# Shaping a nanobody against endoribonuclease YbeY

Our target is endoribonuclease YbeY from an Actinomycetes bacterium: MTVELVNRSGALIPENEIVSLIDFGIGYMELNPECEISMSFVDVQEMEELHIKWMQEDGPTDVLSFPMDMPEKKGDVVTLGDIVISPAVAAKQALDAGHSTEHEMYILVTHGLLHILGYDHADKDEEKIMFALQEKIVEEWKNK

Our starting binder is a nanobody of 112 residues: EVQLVESGGGLVQAGGSLRLSCVASGIDVYMLNIAWYRQPPGNERDWVATITPRETFYADSVKGRFTVSRDNAKNTLYLQMNSLEPEDTATYYCWDRTRRIWGQGTLVTVSS

Structure prediction before any mutation:
Amino acid sequence: MTVELVNRSGALIPENEIVSLIDFGIGYMELNPECEISMSFVDVQEMEELHIKWMQEDGPTDVLSFPMDMPEKKGDVVTLGDIVISPAVAAKQALDAGHSTEHEMYILVTHGLLHILGYDHADKDEEKIMFALQEKIVEEWKNK
Amino acid sequence: EVQLVESGGGLVQAGGSLRLSCVASGIDVYMLNIAWYRQPPGNERDWVATITPRETFYADSVKGRFTVSRDNAKNTLYLQMNSLEPEDTATYYCWDRTRRIWGQGTLVTVSS
């Protein structure tokens, strides 16, 4: 497996499903399946510290992404980057949105992966592309 | 280093067609997160189309008239533009989202 997952949050998370989703997403984007990604689940305090340190913004956020390398040639094996998620923030967002915390986690995991791959939502058109891909990856992963 | 070079622009009458090319060097075009943008005279750059490994996306204003494609053997991304209108007049750029690299642009002028 090319996904390293560490849960320091104290919350119960669907680790096997999250690993499966990231592997699916790497394949969906036609990257080498041996590409590496790191996932950390952290509590609110650790997320706040990281958010300030790396983004210079106060308060916790739901996900942080730290891109590292991108493949240049088909078949390259690289370390794509790190994704950090706050299960507590995800749980609150899931409650507000009216769906399960697990579903919100799948959304945030996929969102973090796409950010590492260079997608963002700085404008409306980029936002449409990123969220369309996010939705397709999660939906196809669920139906595999 | 990674470079993107557009070509294929020119003057064309309304209703006509052009095919733009974006040749990549220093990287396989397959690995790029590439979009086409255009900048009409005196205006901001507008998104036109995006190609990913599995998906293509188009701005509403060009959907059905423009097609993006990729030729991995030539390391080239294409924008086929059909049924051109004067409003399509712009400098067209390809852009690698991950590295935030723009090409130099190629001018398309659509006359009425």
């Amino acid at each position: 497996m090319t996904v390293e997952l560490v849960n320091r949050s104290g919350a119960l998370i669907p680790e096997n499903e999250i690993v499966s989703l990231i592997d699916f997403g790497i394949g969906y984007m036609e990257l080498n399946p041996e590409c590496e990604i790191s996932m950390s689940f952290v509590d609110v305090q650790e997320m706040e510290e990281l958010h300030i340190k790396w983004m210079q913004e106060d308060g916790p956020t739901d996900v942080l992404s730290f891109p590292m390398d991108m493949p240049e040639k088909k078949g390259d094996v690289v370390t794509l980057g790190d994704i950090v998620i706050s299960p507590a923030v995800a749980a609150k967002q899931a409650l507000d949105a009216g769906h399960s915390t697990e579903h919100e986690m799948y959304i945030l995991v996929t969102h973090g992966l796409l950010h590492i791959l260079g997608y963002d939502h700085a404008d409306k058109d980029e936002e449409k592309i990123m969220f369309a891909l996010q939705e397709k990856i999660v939906e196809e992963w669920k139906n595999k | 280093e990674v470079q993107l070079v557009e070509s294929g622009g020119g003057l064309v009458q309304a209703g006509g067609s052009l095919r733009l090319s974006c040749v990549a060097s220093g990287i396989d075009v397959y690995m790029l997160n590439i979009a086409w943008y255009r900048q009409p005279p005196g205006n901001e750059r507008d998104w036109v189309a995006t190609i990913t490994p599995r998906e293509t996306f188009y701005a509403d204003s060009v959907k059905g008239r423009f097609t993006v494609s990729r030729d991995n053997a030539k390391n080239t991304l294409y924008l086929q533009m059909n049924s051109l209108e004067p409003e399509d007049t712009a400098t067209y750029y390809c852009w690698d989202r991950t590295r935030r690299i723009w090409g130099q642009g190629t001018l398309v002028t659509v006359s009425s």

Let's get our bearings, numbering each chain sequentially rather than by an antibody convention. The binder's first recognition loop, CDR1, lies along the target loop from P71 to K74. CDR2 meets the target's Y28, M29 and E30, where a helix ends, and a helical face carrying I129, A132, L133 and K136. CDR3 reaches the target's L117 to D120 stretch and its E126.

Every structure and outcome we discuss is computed, and none is measured. Each round mutates the best design so far, which we call the baseline.

## Round 1: Position 31

Now, when it comes to M to L at position 31, predicted binding stays about where it was. This CDR1 methionine rests against the target loop from P71 to K74. Leucine keeps all of that except K74, and the binder's R99 gains a hydrogen bond to the target's P71 backbone. One hydrophobic side chain seems to stand in for the other, and we keep the baseline.

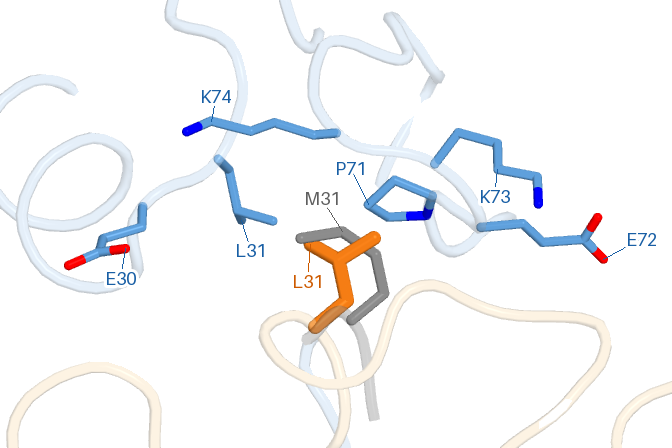
M to L at position 31 beside target P71 to K74, with the old side chain gray, the new one orange and target residues blue. The close-ups each come from a single predicted structure, whose polar contacts are dashed; the text counts only contacts that most of the models share.

## Round 2: Positions 98 and 100

Against the target, T to K at position 98 with R to S at position 100 makes for an essentially unchanged binder in the prediction. Lysine trades threonine's hydrogen bond to the target's L117 backbone for contact with M70 and G118. Serine gives up arginine's salt bridge to the target's D120 and finds no lasting partner. These CDR3 changes may offset each other, or each may matter little. Neither is kept.

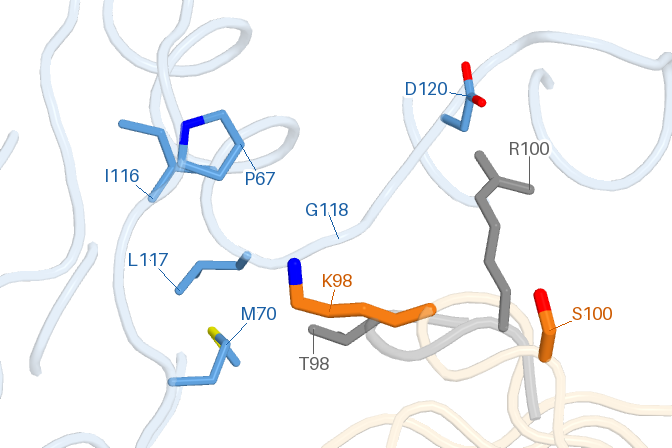
T to K at position 98 and R to S at position 100, with target M70, L117, G118 and D120.

## Round 3: Position 54

With R to D at position 54, the predicted affinity falls. The CDR2 arginine lies against the target's Y28, hydrogen bonds to its backbone and forms a salt bridge with E30. Aspartate still touches and hydrogen bonds to Y28, but the bridge is gone, and the binder's T52 and E55 lose contacts too. Bringing a negative charge toward a glutamate probably costs more than new hydrogen bonds elsewhere repay. Arginine stays.

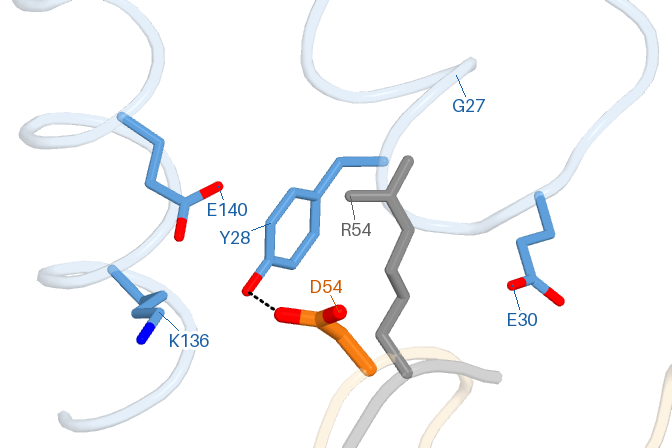
R to D at position 54, with target Y28 and E30.

## Round 4: Position 31

Once we change M to R at position 31, the modelled interaction is severely undermined. Methionine lay along the target's P71 to K74, whereas this variant cannot be placed reliably, so we have no new contacts to read. Plausibly, a bulky positive side chain is unwelcome beside the target's K73 and K74. We discard it.

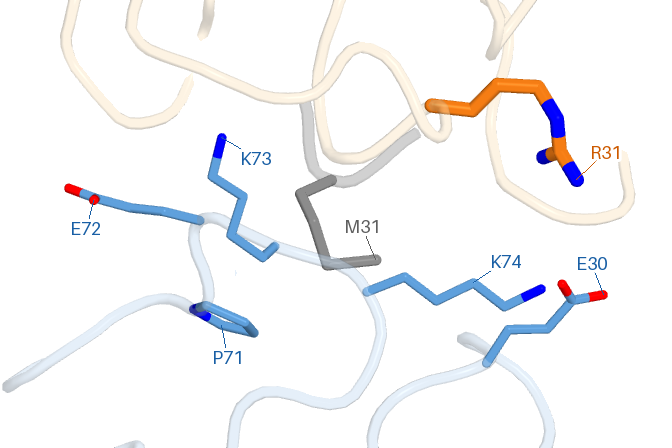
M to R at position 31, laid onto the earlier design's pose beside target P71 to K74.

## Round 5: Position 32

Next we modify the binder through L to Q at position 32, and its predicted affinity rises. This CDR1 leucine had no consistent contact with the target, and glutamine only grazes P71 and E72. The binder's R99 gains a hydrogen bond to the target's P71 backbone, while its framework Y37 loses one to the target's E126.

That R99 bond also appeared in rounds 1 and 3 without an improvement, so the contacts don't really explain this result. Perhaps a polar amide suits the edge of the target loop better. Q32 joins the baseline.

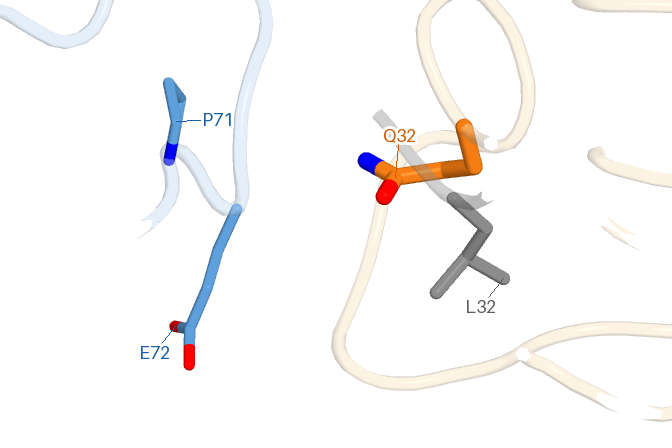
L to Q at position 32, with target P71 and E72.

## Round 6: Position 53

There is reason to expect that P to N at position 53 makes binding much weaker. Proline sits against the target's M29 and E30, and with asparagine no convincing arrangement of the complex emerges. Proline's ring restricts the backbone, so it may hold CDR2 in shape as well as supplying a nonpolar surface. We retain it.

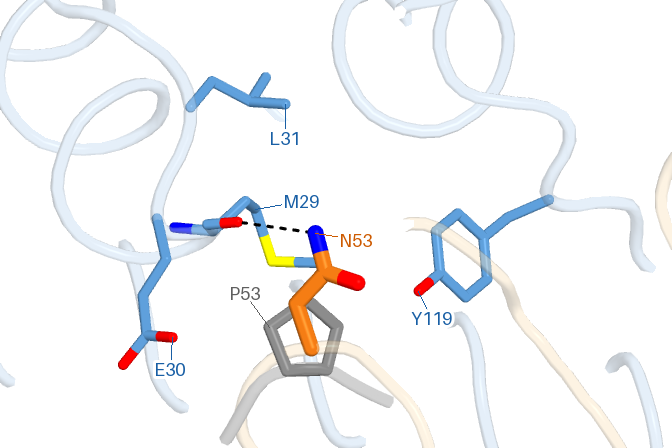
P to N at position 53, with target M29 and E30.

## Round 7: Position 55

When it comes to E to V at position 55, predicted binding gets worse. The CDR2 glutamate hydrogen bonds to the target's Y28 and stretches across L133 and K136. Valine touches only L133. It is short and branches close to the backbone, so it probably lacks the reach to cover this helical face. The baseline stands.

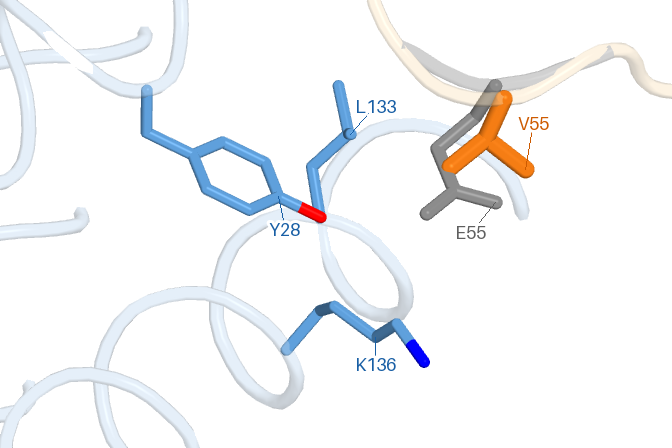
E to V at position 55, with target Y28, L133 and K136.

## Round 8: Positions 27 and 30

Against the target, I to L at position 27 with Y to S at position 30 is predicted to make a far worse binder. In the baseline, the binder's I27 touches the target's E72, while its Y30 lies against the target's E30 and K74 and hydrogen bonds to that glutamate. The variant's placement is uncertain. Losing the broad aromatic ring is a plausible cause, but we cannot separate the two mutations, and we drop both.

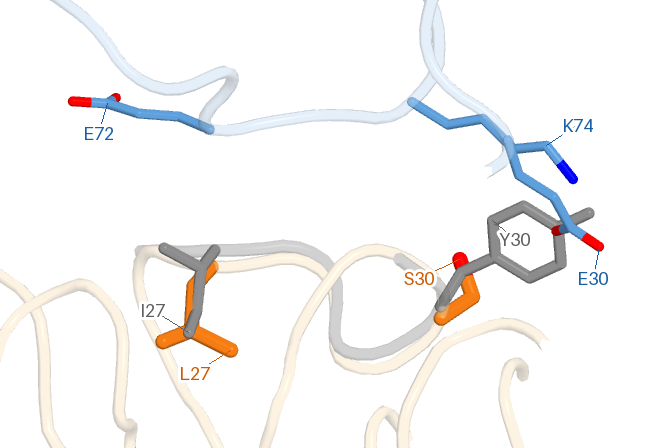
I to L at position 27 and Y to S at position 30, with target E30, E72 and K74.

## Round 9: Positions 31 and 33

With M to G at position 31 and N to S at position 33, the computed affinity rises. Glycine surrenders methionine's contact with the target's K73 and K74 and just brushes M29 and E30. Serine rests on the target's Y119, as asparagine did.

The gains appear elsewhere. The binder's Q32 and R100 hydrogen bond to the target backbone at P71 and G118, respectively, and its R97 meets the target's Y119. Smaller residues may let the loops settle more snugly, though neither mutation can take the credit alone. Both enter the baseline.

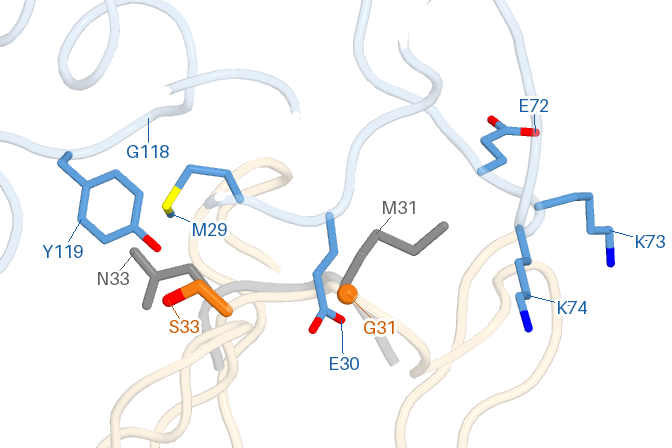
M to G at position 31 and N to S at position 33, with target M29, E30, K73, K74 and Y119.

## Round 10: Position 55

Once we change E to M at position 55, the modelled interaction is strengthened. In this baseline, glutamate has a salt bridge to the target's K136 as well as its hydrogen bond to Y28. Methionine loses both, yet keeps contact with L133 and K136.

Remember that valine reached only L133. Together, the results suggest that this spot favors length, with a flexible nonpolar chain lying across the leucine and the hydrocarbon stem of the lysine. We carry M55 forward.

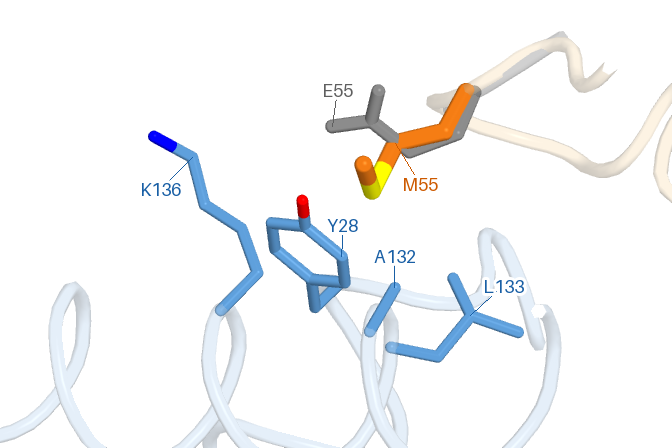
E to M at position 55, with target Y28, L133 and K136.

## Round 11: Position 53

We now modify the updated baseline through P to N at position 53, and its predicted affinity falls sharply. As in round 6, proline's fit against the target's M29 and E30 gives way to a complex too uncertain to interpret. The intervening mutations apparently haven't relaxed the preference for proline, so it remains.

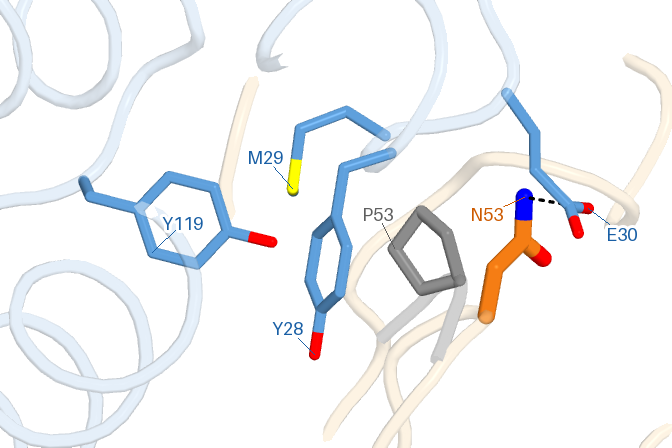
P to N at position 53, with target Y28, M29, E30 and Y119.

## Round 12: Positions 32 and 98

There is reason to expect that Q to P at position 32 with T to A at position 98 makes binding far weaker. Glutamine's hydrogen bond to the target's P71 backbone disappears, and proline instead meets M70 and L117, with a backbone hydrogen bond to Y119. Alanine keeps threonine's contact with the target's M70.

Farther away, the binder's R54 loses its links to the target's G27 backbone and E30, and that glutamate pairs with the binder's R70. Proline may reshape CDR1 and shift the interface, but its effect isn't isolated. We take neither mutation.

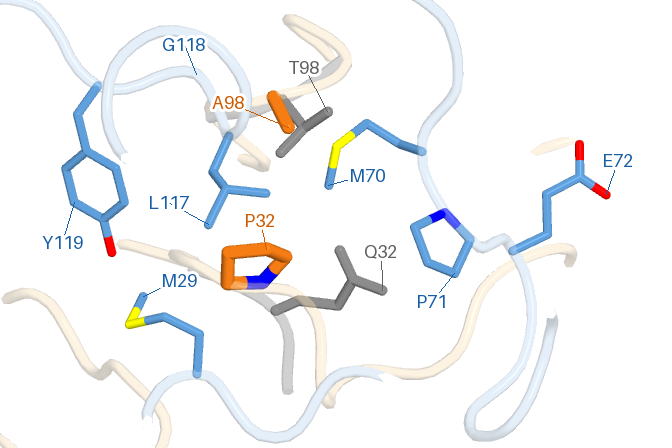
Q to P at position 32 and T to A at position 98, with target M70, P71, L117 and Y119.

## Round 13: Position 28

Now, when it comes to D to F at position 28, predicted binding gets much worse. This CDR1 aspartate pairs backbone to backbone with the target's E72, leans on K73 and hydrogen bonds to the backbone of K74. Phenylalanine yields no trustworthy binding geometry. A small acid likely suits this lysine-bearing loop in a way that a large nonpolar ring cannot. We keep aspartate.

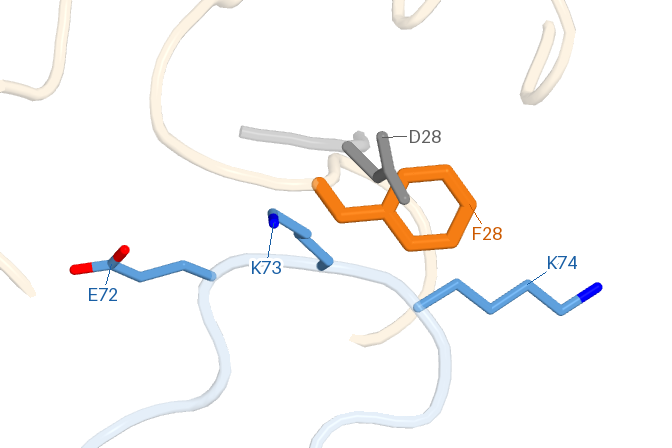
D to F at position 28, with target E72, K73 and K74.

## Round 14: Position 52

Against the target, T to P at position 52 is expected to make a worse binder. Proline preserves threonine's contact with the target's Y119 and adds L133, while the binder's S33 gains a hydrogen bond to that tyrosine. But the binder's R54 loses its salt bridge to the target's E30. Constraining CDR2 here may pull the arginine out of line, and threonine stays.

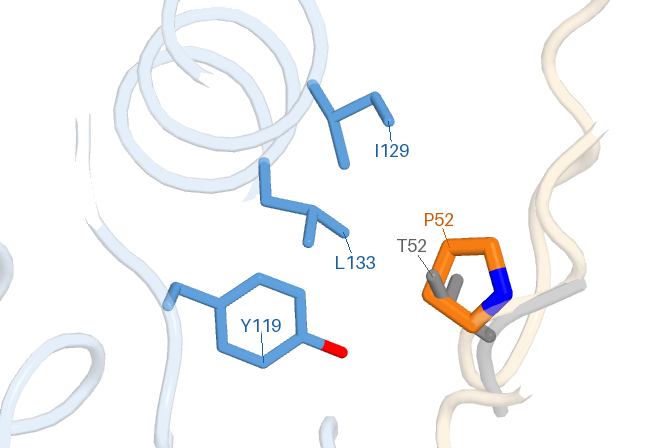
T to P at position 52, with target Y119, I129 and L133.

## Round 15: Position 54

With R to Y at position 54, the predicted affinity falls steeply. The baseline arginine hydrogen bonds to the target backbone at G27 and Y28, rests against Y28 and pairs with E30. The tyrosine variant has no dependable placement. Since aspartate also did worse, the site probably prefers a long, positive hydrogen bond donor. The baseline is unchanged.

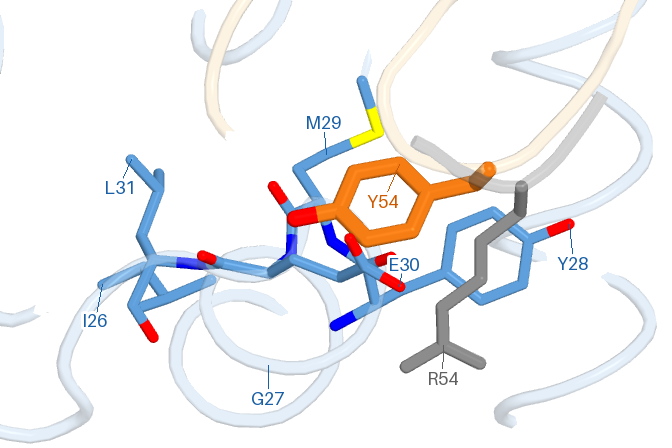
R to Y at position 54, laid onto the earlier design's pose beside target G27, Y28 and E30.

## Round 16: Positions 53 and 98

Once we change P to N at position 53 and T to W at position 98, the modelled interaction is badly undermined. Where proline lay against the target's M29 and E30, asparagine hydrogen bonds to the M29 backbone and to E30. Tryptophan extends threonine's contact with the target's M70 to its L31, P71 and L117. Meanwhile, the binder's R54 and Y58 lose hydrogen bonds to the target's G27 and K128, respectively.

These contacts alone don't explain so large a drop. Losing proline is the likely cause, given rounds 6 and 11, while tryptophan is untested on its own. Neither mutation is kept.

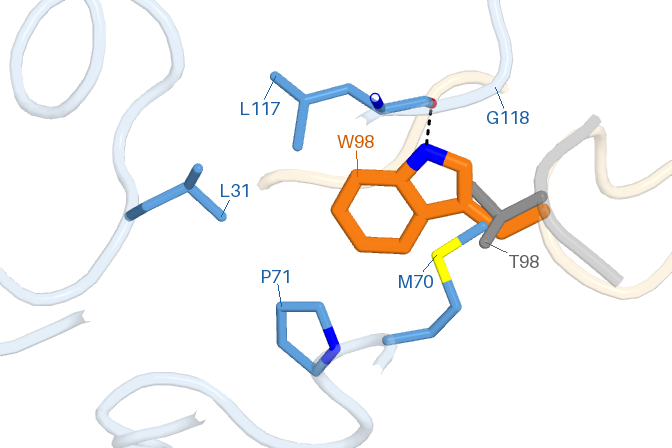
T to W at position 98, with target L31, M70, P71 and L117.

## What this target wants

Our best design is the baseline from round 10: EVQLVESGGGLVQAGGSLRLSCVASGIDVYGQSIAWYRQPPGNERDWVATITPRMTFYADSVKGRFTVSRDNAKNTLYLQMNSLEPEDTATYYCWDRTRRIWGQGTLVTVSS

It carries L to Q at position 32, M to G at position 31, N to S at position 33 and E to M at position 55. It is predicted to bind far better than the start, and its interface is modelled with confidence.

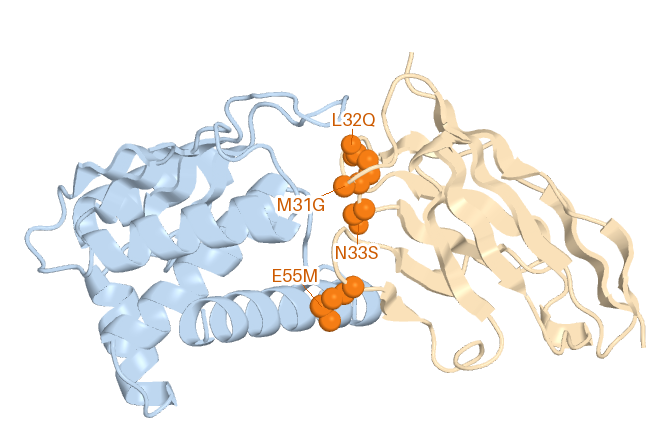
The whole final complex, with the target pale blue, the binder pale orange and side chains that differ from the start as orange spheres.

In CDR1, the predictions favor a small acid at position 28 to engage the target's E72 to K74 loop, a polar glutamine at 32, and small residues at 31 and 33, taken together. The binder's I27 and Y30 also fare better than their joint replacements.

In CDR2, they favor threonine at 52, proline at 53, arginine at 54 facing the target's E30, and a long nonpolar chain at 55 across the target's L133 and K136. The binder's W47, T50 and F57 cover the target's I129, and its R97 pairs with the target's E126, though no round tests these residues.

The predictions discourage arginine at binder position 31, an aromatic ring at 28 or 54, an acid at 54, a short branched residue at 55, and proline at 52 or, less certainly, 32. For this target, they favor preserving the binder's P53 and its R54 salt bridge over collecting extra contacts at their expense.